# Mutations in an antibody Fv directed at a bacterial H-type lectin domain protein

The starting design was an antibody Fv that sat across two loops of its target, a bacterial H-type lectin domain protein, and reached onto the neighbouring strands. All structures and outcomes described here were computed, and remain plausible predictions that no experiment has checked.

Target sequence: MQYVTPFTSAARTTTGNSGDLSNKQHRGLHLVIDATAATSTPSVVFTIQGKDPVSGQYYTILASAAITGVSTTVLRVYPALTAAANATANDVLPQTWRVLATHGNANSLTYSVSACLIN

Starting design: VH: QVQLVQSGAEVKKPGSSVKVSCKASGYTFTEYPMHWVRQAPGQGLEWIGVIYIFPDNTAYNQKFKGRATITADKSTSTAYMELSSLRSEDTAVYYCARQALEEEEGAGAFDVWGQGTLVTVSS VL: QIQLTQSPSSLSASVGDRVTITCSASSSSDYFYWYQQKPGKAPKAWIYKVSNLVSGVPSRFSGSGSGTDYTLTISSLQPEDFATYYCQQRDGDTWTFGGGTKVEIK

In silico complex, binder last:
Amino acid sequence: MQYVTPFTSAARTTTGNSGDLSNKQHRGLHLVIDATAATSTPSVVFTIQGKDPVSGQYYTILASAAITGVSTTVLRVYPALTAAANATANDVLPQTWRVLATHGNANSLTYSVSACLIN
Amino acid sequence: QVQLVQSGAEVKKPGSSVKVSCKASGYTFTEYPMHWVRQAPGQGLEWIGVIYIFPDNTAYNQKFKGRATITADKSTSTAYMELSSLRSEDTAVYYCARQALEEEEGAGAFDVWGQGTLVTVSS
Amino acid sequence: QIQLTQSPSSLSASVGDRVTITCSASSSSDYFYWYQQKPGKAPKAWIYKVSNLVSGVPSRFSGSGSGTDYTLTISSLQPEDFATYYCQQRDGDTWTFGGGTKVEIK
């Protein structure tokens, strides 16, 4: 099991990404989004993306619902899961992946994102 | 390379509408907010509004609320700004501008601008 | 609602002069930016988040401020610096530009 932290806890008002993360030996991902404070009503969608090593293009594996306040949200990517929108993907975790945090307004959300890579 | 290319100049009569396009290339269109800014001849910059292309959310300068409509077409990577009920004081150069992401240099600033579209409203 | 009062509206200066442009906000924000615009061109991002220079901006430029008062300073004015400078503040989902400062050759 490998533990990574795509986003350390911080207040954010602008879309950002984790940068490219490596997956050497794992099939899946257990990702925790921990939102601990909000100002007004933010709207942040967290997207697990893969990267095509040939073209450099990112593609979507799984996206959360919009996170609008204090909450804890879990996303799971693993082969043979029953797929459910905003929660689980029946998919493999590719060799290069990242997390994109897309802000739908300028309101602040304080969050961290942590992940366990699952064999 | 990142580029914003706008539609050509327009001449309009008072009371009509104009729709300016802004085609983005060289980056992932849906990841960046797109702003619209205008500049009347000899005047300063005036912010019109923004679209967060995903999840398709907009915010407007209160001055333009009810007259300005900002949209985006994800399939063509093109943003639009429509201004209705045109008056002579709407004569300006209209710019689209991309907002830089938090991890990028220039974070939060309008880092890439279109070339501008002159809209002339004359009776 | 944020109001930005930028001063002066114009100034004349000689090459080598120290130039200071001020921008006063009606409320505080760390989301404060400066843009340079030359005639017939789109604005260029110049300074972001109060004091950070955009890549390629000469080190003679600096930004400072806190609370409601912000400045852009050019330590030694060069011929290529003659332009109009705009401050900008973000407050929530509202962006506001200052009125601009035209810097001209004396």
């Amino acid at each position: 099991m490998q533990y990574v932290t795509p986003f350390t806890s911080a207040a954010r008002t602008t879309t950002g990404n984790s940068g490219d993360l490596s997956n050497k030996q794992h099939r899946g991902l257990h990702l925790v989004i921990d939102a601990t404070a909000a100002t007004s009503t933010p709207s942040v969608v967290f997207t697990i993306q893969g990267k095509d090593p040939v073209s450099g293009q990112y593609y979507t594996i799984l996206a959360s619902a919009a996170i609008t306040g204090v909450s804890t949200t879990v996303l799971r990517v693993y082969p043979a899961l029953t797929a459910a929108a905003n929660a689980t993907a029946n998919d493999v975790l590719p060799q290069t992946w990242r997390v994109l945090a897309t802000h739908g307004n300028a309101n602040s959300l304080t969050y961290s994102v942590s992940a366990c890579l699952i064999n | 390379q990142v580029q914003l290319v706008q539609s050509g100049a327009e001449v309009k009569k008072p009371g009509s509408s104009v729709k300016v396009s802004c085609k983005a290339s060289g980056y992932t269109f849906t990841e960046y907010p797109m702003h619209w800014v205008r500049q009347a001849p000899g005047q300063g910059l005036e912010w019109i509004g923004v679209i967060y292309i995903f999840p398709d959310n907009t915010a407007y300068n209160q001055k333009f609320k009810g007259r300005a409509t900002i949209t985006a077409d994800k399939s063509t990577s093109t943003a639009y700004m429509e201004l209705s009920s045109l008056r002579s004081e709407d004569t300006a150069v209209y710019y689209c501008a991309r907002q830089a992401l938090e991890e990028e240099e220039g974070a939060g600033a309008f880092d890439v601008w279109g070339q501008g579209t002159l809209v002339t409203v004359s009776s | 609602q944020i109001q930005l009062t930028q001063s002066p509206s114009s100034l004349s200066a000689s090459v080598g002069d120290r130039v200071t442009i001020t921008c006063s906000a009606s409320s505080s924000s760390d989301y404060f930016y400066w843009y340079q615009q030359k005639p017939g061109k789109a604005p260029k991002a110049w300074i972001y988040k109060v004091s950070n220079l955009v890549s390629g901006v000469p080190s003679r430029f600096s930004g400072s401020g806190s609370g409601t008062d912000y400045t852009l300073t050019i330590s030694s004015l060069q011929p290529e610096d003659f332009a109009t400078y705009y401050c900008q503040q973000r407050d929530g989902d509202t962006w506001t530009f200052g009125g601009g400062t035209k810097v001209e050759i004396k």

Residues are numbered sequentially along each chain, not by an antibody scheme. Heavy-chain Leu101, Glu102 and Glu103 (CDR-H3) followed the target loop from Thr14 to Asn17, while light-chain Tyr31 (CDR-L1) and Arg90 (CDR-L3) met it at Thr13. The other target loop, Gly104 to Ala106, was held by heavy-chain Tyr52, Pro55 and Asn57 (CDR-H2) and light-chain Asp93 (CDR-L3). On the strands, heavy-chain Phe54 rested against target Val45 and Thr102, and heavy-chain Glu31 formed a salt bridge with target Arg98.

Each mutant was built on, and compared with, the best design so far, called the template.

## Heavy-chain N57Y+E102I

Heavy-chain Asn57 had hydrogen-bonded to the backbone of target Gly104, while heavy-chain Glu102 had touched target Thr14 and paired backbone to backbone with Thr15. N57Y+E102I was predicted to diminish binding. The mutant could not be placed reliably on the target. Less polar side chains may have suited these loops badly, but the two effects could not be separated.

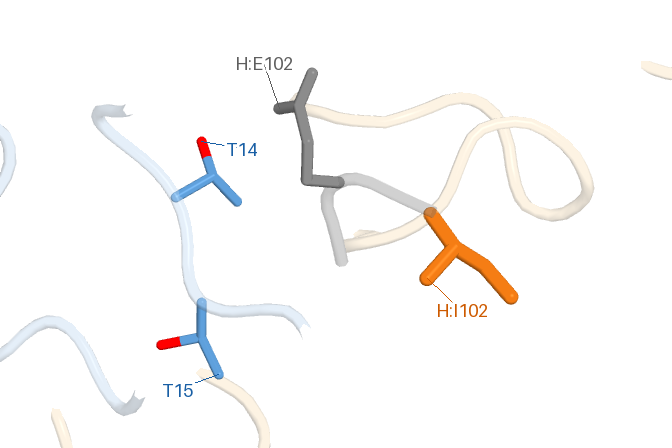
Heavy-chain E102I is overlaid on the template's pose, with the old side chain in gray, the new one in orange, and target Thr14 and Thr15 in blue. Only one of the repeated predictions is pictured each time, with dashes for its possible hydrogen bonds; the text follows the consensus of the predictions, so the two can differ.

## Heavy-chain P55F

Heavy-chain Pro55, which had touched only target Gly104, became phenylalanine. This mutant was a better predicted binder and became the template. The ring kept that contact and extended over target Ser43, Val44, Val45, Thr102 and His103, probably burying surface that proline was too small to reach.

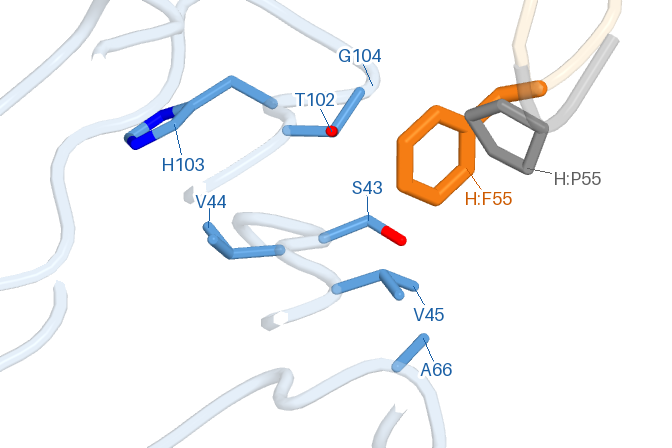
Heavy-chain P55F is shown with target Ser43 to Val45, Ala66 and Thr102 to Gly104.

## Heavy-chain N57Y+L101S with light-chain D93Y

These mutations replaced heavy-chain Asn57 and light-chain Asp93, hydrogen-bonded to the target backbone at Gly104 and Ala106 respectively, and heavy-chain Leu101, which lay against target Thr15. Together they were predicted to diminish binding greatly. No dependable complex emerged, though two bulky tyrosines may have disrupted the short polar links to the target backbone.

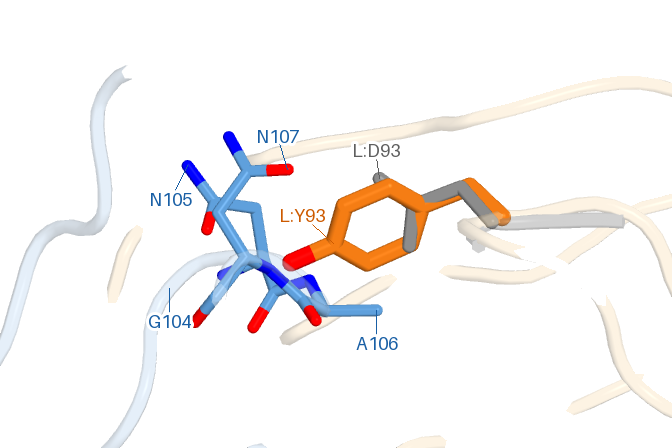
Light-chain D93Y is superimposed on the template's pose beside target Gly104 to Asn107.

## Light-chain F32L

Light-chain Phe32, in CDR-L1, had no consistent target contact. Changing it to leucine left predicted binding about the same, and the template was retained. Leucine also stayed clear of the target. Light-chain Tyr31 and Arg90 lost hydrogen bonds to target Thr13, and light-chain Asp93 lost its packing against target Ala106. New packing, of light-chain Arg90 against target Thr13 and heavy-chain Glu103 against target Asn17, may have compensated.

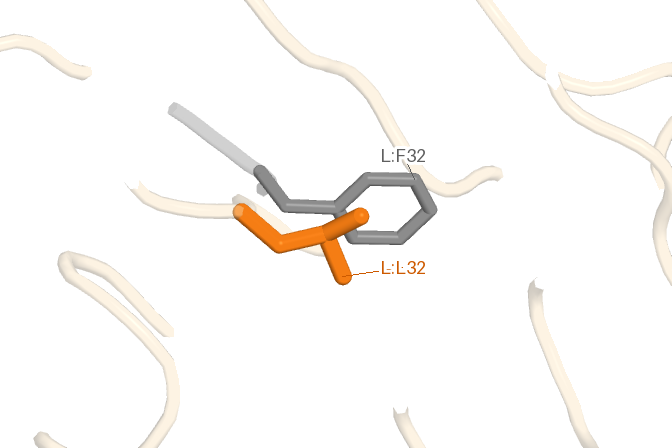
Light-chain F32L is shown with no target residue near enough to draw.

## Heavy-chain L101N

Heavy-chain Leu101, lying against target Thr15, was exchanged for asparagine. The mutation was predicted to boost binding and was carried forward. Asparagine preserved the contact, and heavy-chain Glu103 gained packing against target Asn17. An amide of similar size probably suited this polar loop better than a hydrocarbon did.

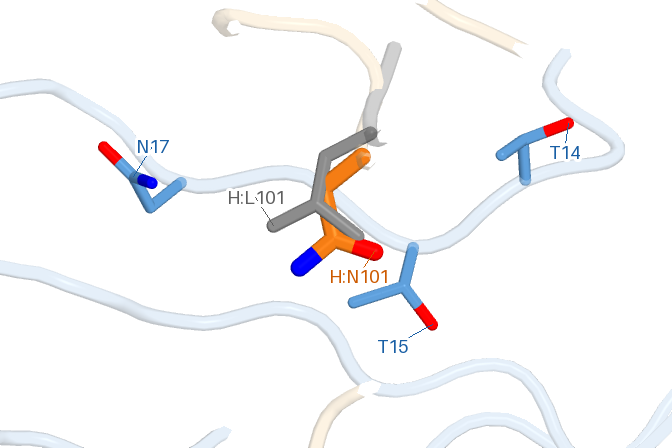
Heavy-chain L101N appears with target Thr14, Thr15 and Asn17.

## Heavy-chain P33D+G108A with light-chain S51D

This mutant altered heavy-chain Pro33 (CDR-H1) and Gly108 (CDR-H3) and light-chain Ser51 (CDR-L2), none of which had steadily engaged the target. It was a better predicted binder, and all three mutations entered the template. Heavy-chain Asp33 grazed target Thr15 and His103, while the other two new residues made no lasting contact. Hydrogen bonds appeared elsewhere, from heavy-chain Asn101 to target Asn17 and from light-chain Tyr31 to target Thr14. The loops may have settled more favourably, although no single mutation could be credited.

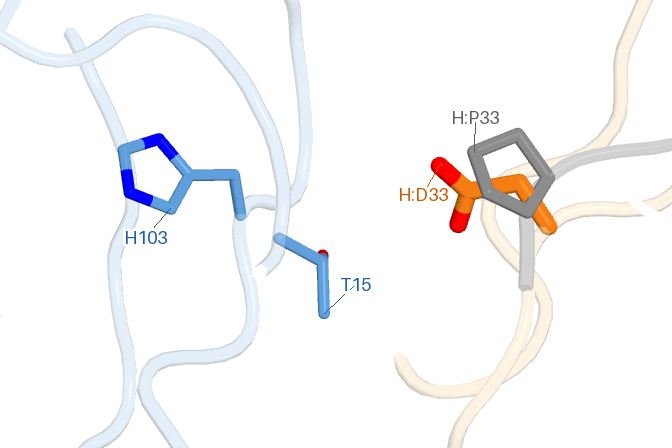
Heavy-chain P33D is drawn beside target Thr15 and His103.

## Light-chain F32L on the updated template

Light-chain Phe32, still without a regular target contact, was again changed to leucine. The mutant was a poorer predicted binder. Leucine did not engage the target either, so the contacts offered no explanation. Possibly the ring helped to position neighbouring light-chain Tyr31, now bonded to target Thr14.

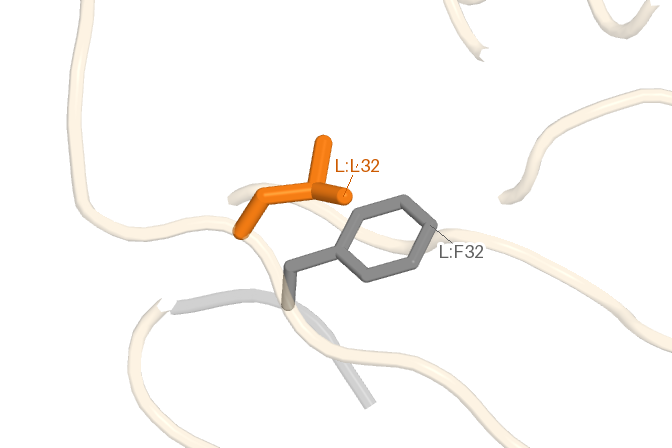
Light-chain F32L is shown without target residues, none being within drawing range.

## Light-chain R90T

Threonine replaced light-chain Arg90, which had lain against target Thr13 and hydrogen-bonded to it. This mutation alone was predicted to diminish binding sharply. Threonine made no stable target contact, light-chain Tyr31 lost its bond to target Thr14, and light-chain Asp93 let go of target Ala106. The long arginine thus seemed both to reach the target and to organise the light-chain contacts around it.

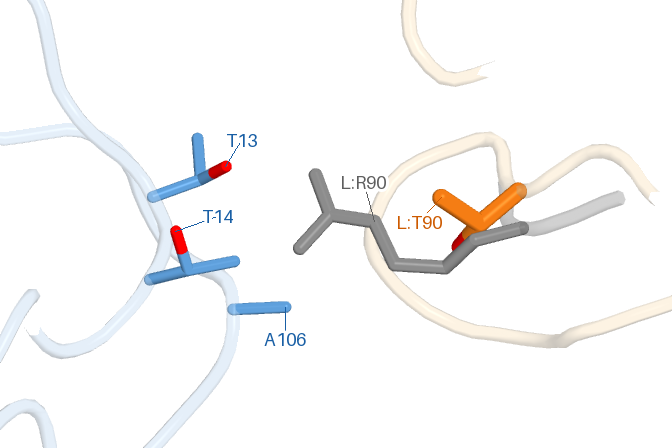
Light-chain R90T is shown with target Thr13, Thr14 and Ala106.

## Heavy-chain D33Y+F54N+E104Y

Of the heavy-chain residues changed here, Asp33 had brushed target Thr15 and His103, Phe54 had covered target Val45 and Thr102, and Glu104 had just reached target Asn17. The mutant was a far poorer predicted binder.

Heavy-chain Tyr33 packed against and hydrogen-bonded to target Thr15 and His103, and heavy-chain Gln99 and Asn101 gained bonds to target Thr14 and Asn17 respectively. Heavy-chain Tyr104 remained marginal. However, heavy-chain Asn54 lost hold of the strands, heavy-chain Glu102 lost its backbone pairing with target Thr15, and light-chain Tyr31 its bond to target Thr14. The new contacts apparently could not repay the lost aromatic packing and established bonds.

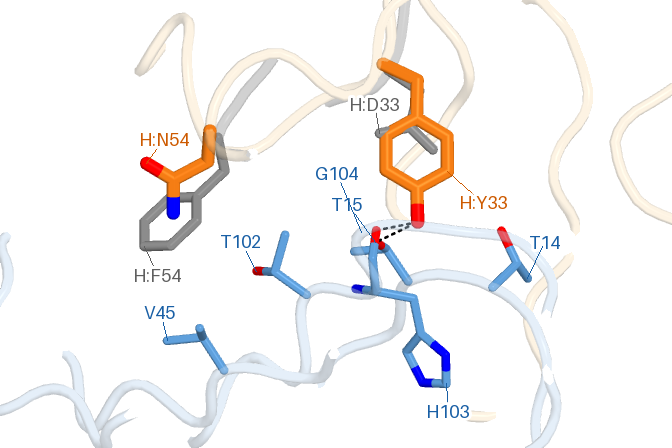
Heavy-chain D33Y+F54N appears with target Thr14, Thr15, Val45 and Thr102 to Gly104.

## Light-chain Y31D+R90G

Light-chain Tyr31 and Arg90 had supplied packing and hydrogen bonds to target Thr14 and Thr13 respectively. Y31D+R90G was predicted to diminish binding severely. The mutant's position was uncertain, but both replacements were probably too short to reach the threonines.

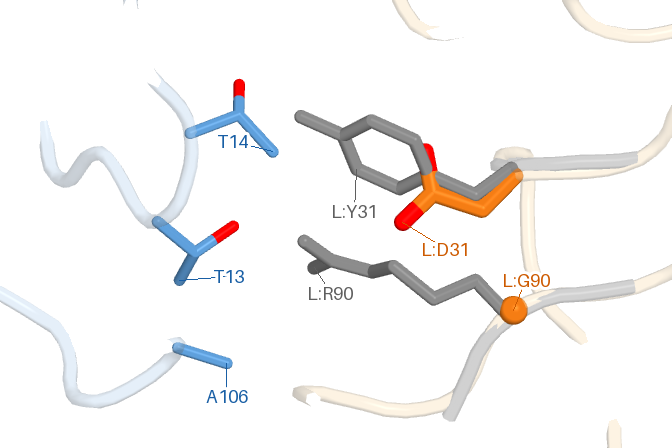
Light-chain Y31D+R90G is overlaid on the template's pose near target Thr13, Thr14 and Ala106.

## Heavy-chain F29I with light-chain T94I

Isoleucine replaced both heavy-chain Phe29 (CDR-H1) and light-chain Thr94 (CDR-L3), neither in sustained contact with the target. The pair was predicted to boost binding and joined the template. Neither isoleucine engaged the target, and light-chain Asp93 lost its packing against target Ala106, so the contacts did not account for the gain. An effect on loop shape was one possibility.

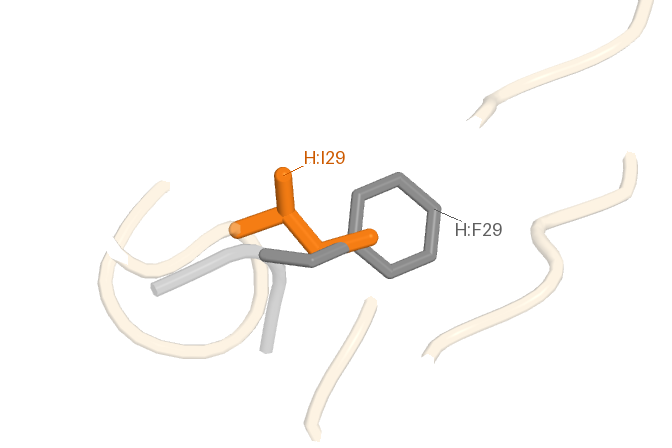
Heavy-chain F29I is shown with no target residue close enough to include.

## Heavy-chain Y52S+E103K with light-chain R90Q

In the new template, heavy-chain Tyr52 rested on target Gly104 and Asn105, and heavy-chain Glu103 formed a salt bridge with target Arg12 and a hydrogen bond to the Asn17 backbone. Light-chain Arg90 bonded to target Thr13 and Thr14. Mutating them to serine, lysine and glutamine gave a much poorer predicted binder, with no well-defined placement. Lysine may have repelled target Arg12, though either other mutation could have been enough.

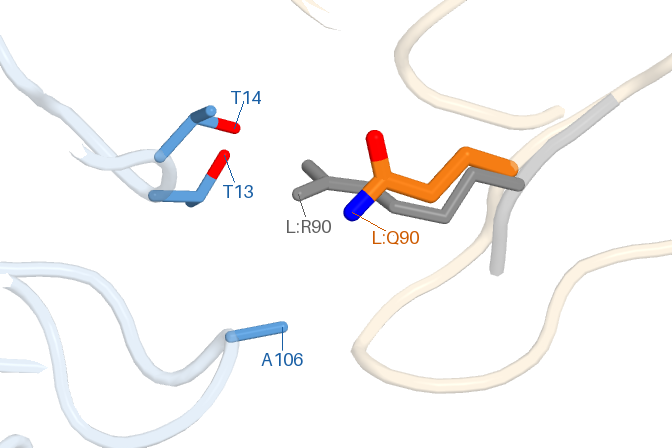
Light-chain R90Q is superimposed on the template's pose with target Thr13, Thr14 and Ala106.

## Heavy-chain Y52D

Heavy-chain Tyr52, lying over target Gly104 and Asn105, was changed to aspartate. The mutation was predicted to diminish binding greatly, and no trustworthy complex was obtained. Glycine leaves the backbone accessible to a flat ring, and a short, charged side chain probably could not provide the same cover.

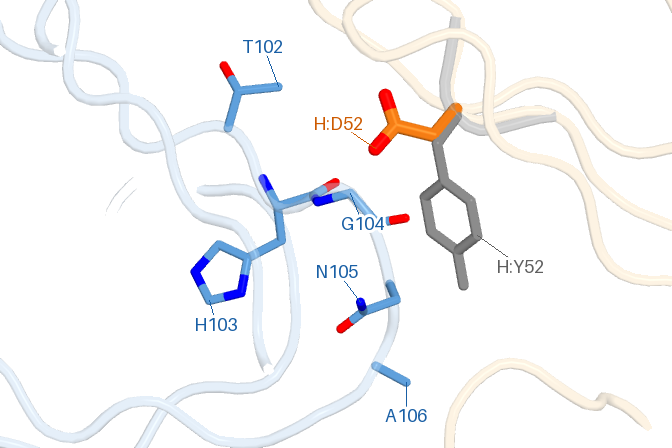
Heavy-chain Y52D is laid onto the template's pose beside target Thr102 to Ala106.

## Heavy-chain G26E with light-chain R90N

Heavy-chain Gly26 (CDR-H1) had skimmed target Gln57, and light-chain Arg90 had bonded to target Thr13 and Thr14. With glutamate and asparagine in their places, the mutant was a far poorer predicted binder. Its contacts could not be assigned reliably. Given the result for R90T, loss of the arginine was the likelier cause.

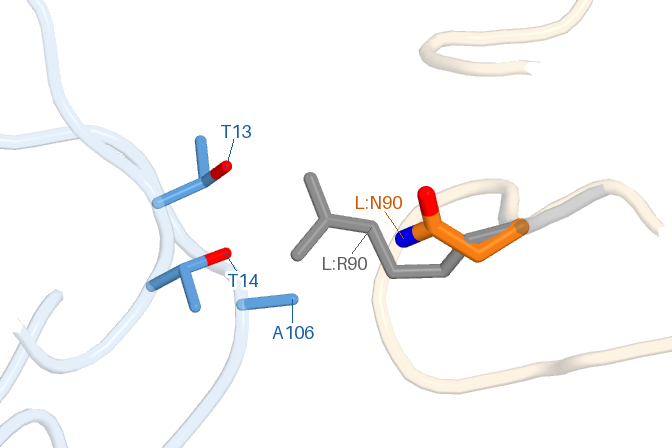
Light-chain R90N is set on the template's pose near target Thr13, Thr14 and Ala106.

## Heavy-chain F55E with light-chain R90S

Glutamate replaced heavy-chain Phe55, which had covered target Ser43, Val45 and Thr102 to Gly104, and serine replaced light-chain Arg90, the partner of target Thr13 and Thr14. The combination was predicted to diminish binding steeply and yielded no settled arrangement. Putting charge where a ring had packed may have compounded the loss of arginine.

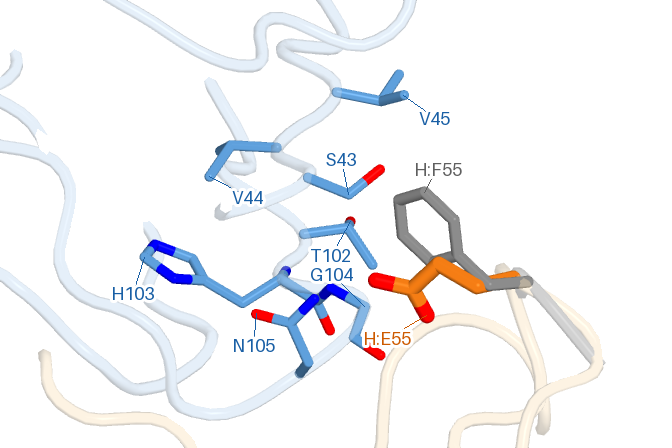
Heavy-chain F55E is overlaid on the template's pose with target Ser43 to Val45 and Thr102 to Asn105.

## Heavy-chain F55L+N101S

Heavy-chain Phe55 had covered the same patch, while heavy-chain Asn101 had touched target Thr15 and Gly16 and hydrogen-bonded to Asn17. F55L+N101S was a much poorer predicted binder, whose placement remained unclear. Each mutation kept the broad chemical character but shortened the side chain, suggesting that reach or shape mattered at one or both sites.

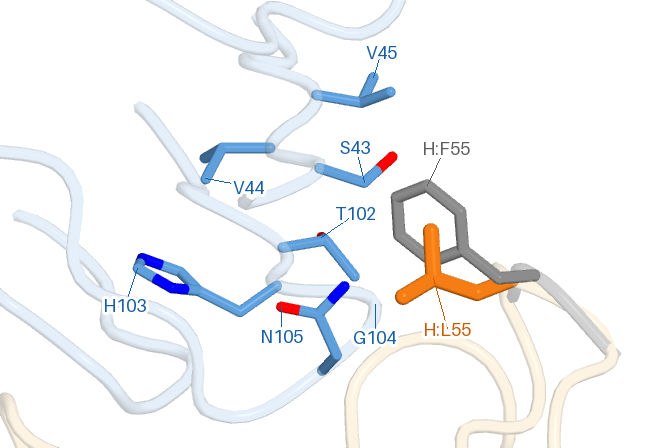
Heavy-chain F55L is superimposed on the template's pose with target Ser43 to Val45 and Thr102 to Asn105.

## Heavy-chain F29I+P33D+P55F+L101N+G108A with light-chain S51D+T94I

The best design overall was the template that had accumulated these seven mutations. It was a far better predicted binder than the starting design, and its interface was modelled with confidence.

Final design: VH: QVQLVQSGAEVKKPGSSVKVSCKASGYTITEYDMHWVRQAPGQGLEWIGVIYIFFDNTAYNQKFKGRATITADKSTSTAYMELSSLRSEDTAVYYCARQANEEEEGAAAFDVWGQGTLVTVSS VL: QIQLTQSPSSLSASVGDRVTITCSASSSSDYFYWYQQKPGKAPKAWIYKVDNLVSGVPSRFSGSGSGTDYTLTISSLQPEDFATYYCQQRDGDIWTFGGGTKVEIK

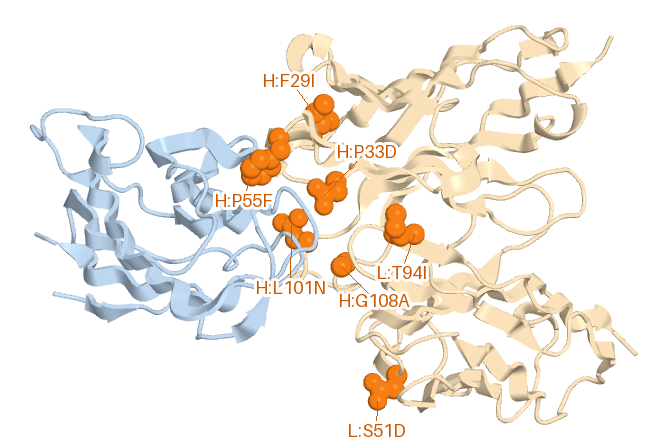
The whole final complex is shown with the target in pale blue, the binder in pale orange and the side chains that differ from the start as orange spheres.

## What the predictions favoured

The predictions favoured aromatic side chains at heavy-chain positions 52, 54 and 55, spread over the target surface around Val45 and Thr102 to Asn105. Single mutations supported this at 52 and 55, whereas 54 was changed only in combination. Heavy-chain Asn57 and light-chain Asp93 added hydrogen bonds to the nearby target backbone, and heavy-chain Glu31 paired with target Arg98.

Along target Arg12 to Asn17, the preference was for polar partners with sufficient reach. Light-chain Arg90 and heavy-chain Asn101 had the clearest support. They were joined by light-chain Tyr31 at target Thr13 and Thr14, the backbone of heavy-chain Glu102 at target Thr15, and acidic heavy-chain Glu103 opposite target Arg12.

The changes to avoid were replacing light-chain Arg90 or removing a CDR-H2 ring at heavy-chain 52, 54 or 55 from the aromatic set, since every such mutant was a far poorer predicted binder. Tyrosine in place of the short backbone-binding residues was also disfavoured, though tested only in combinations. Mutations outside the direct contacts could shift predicted binding either way, and added contacts were no assurance of a gain when established ones were lost.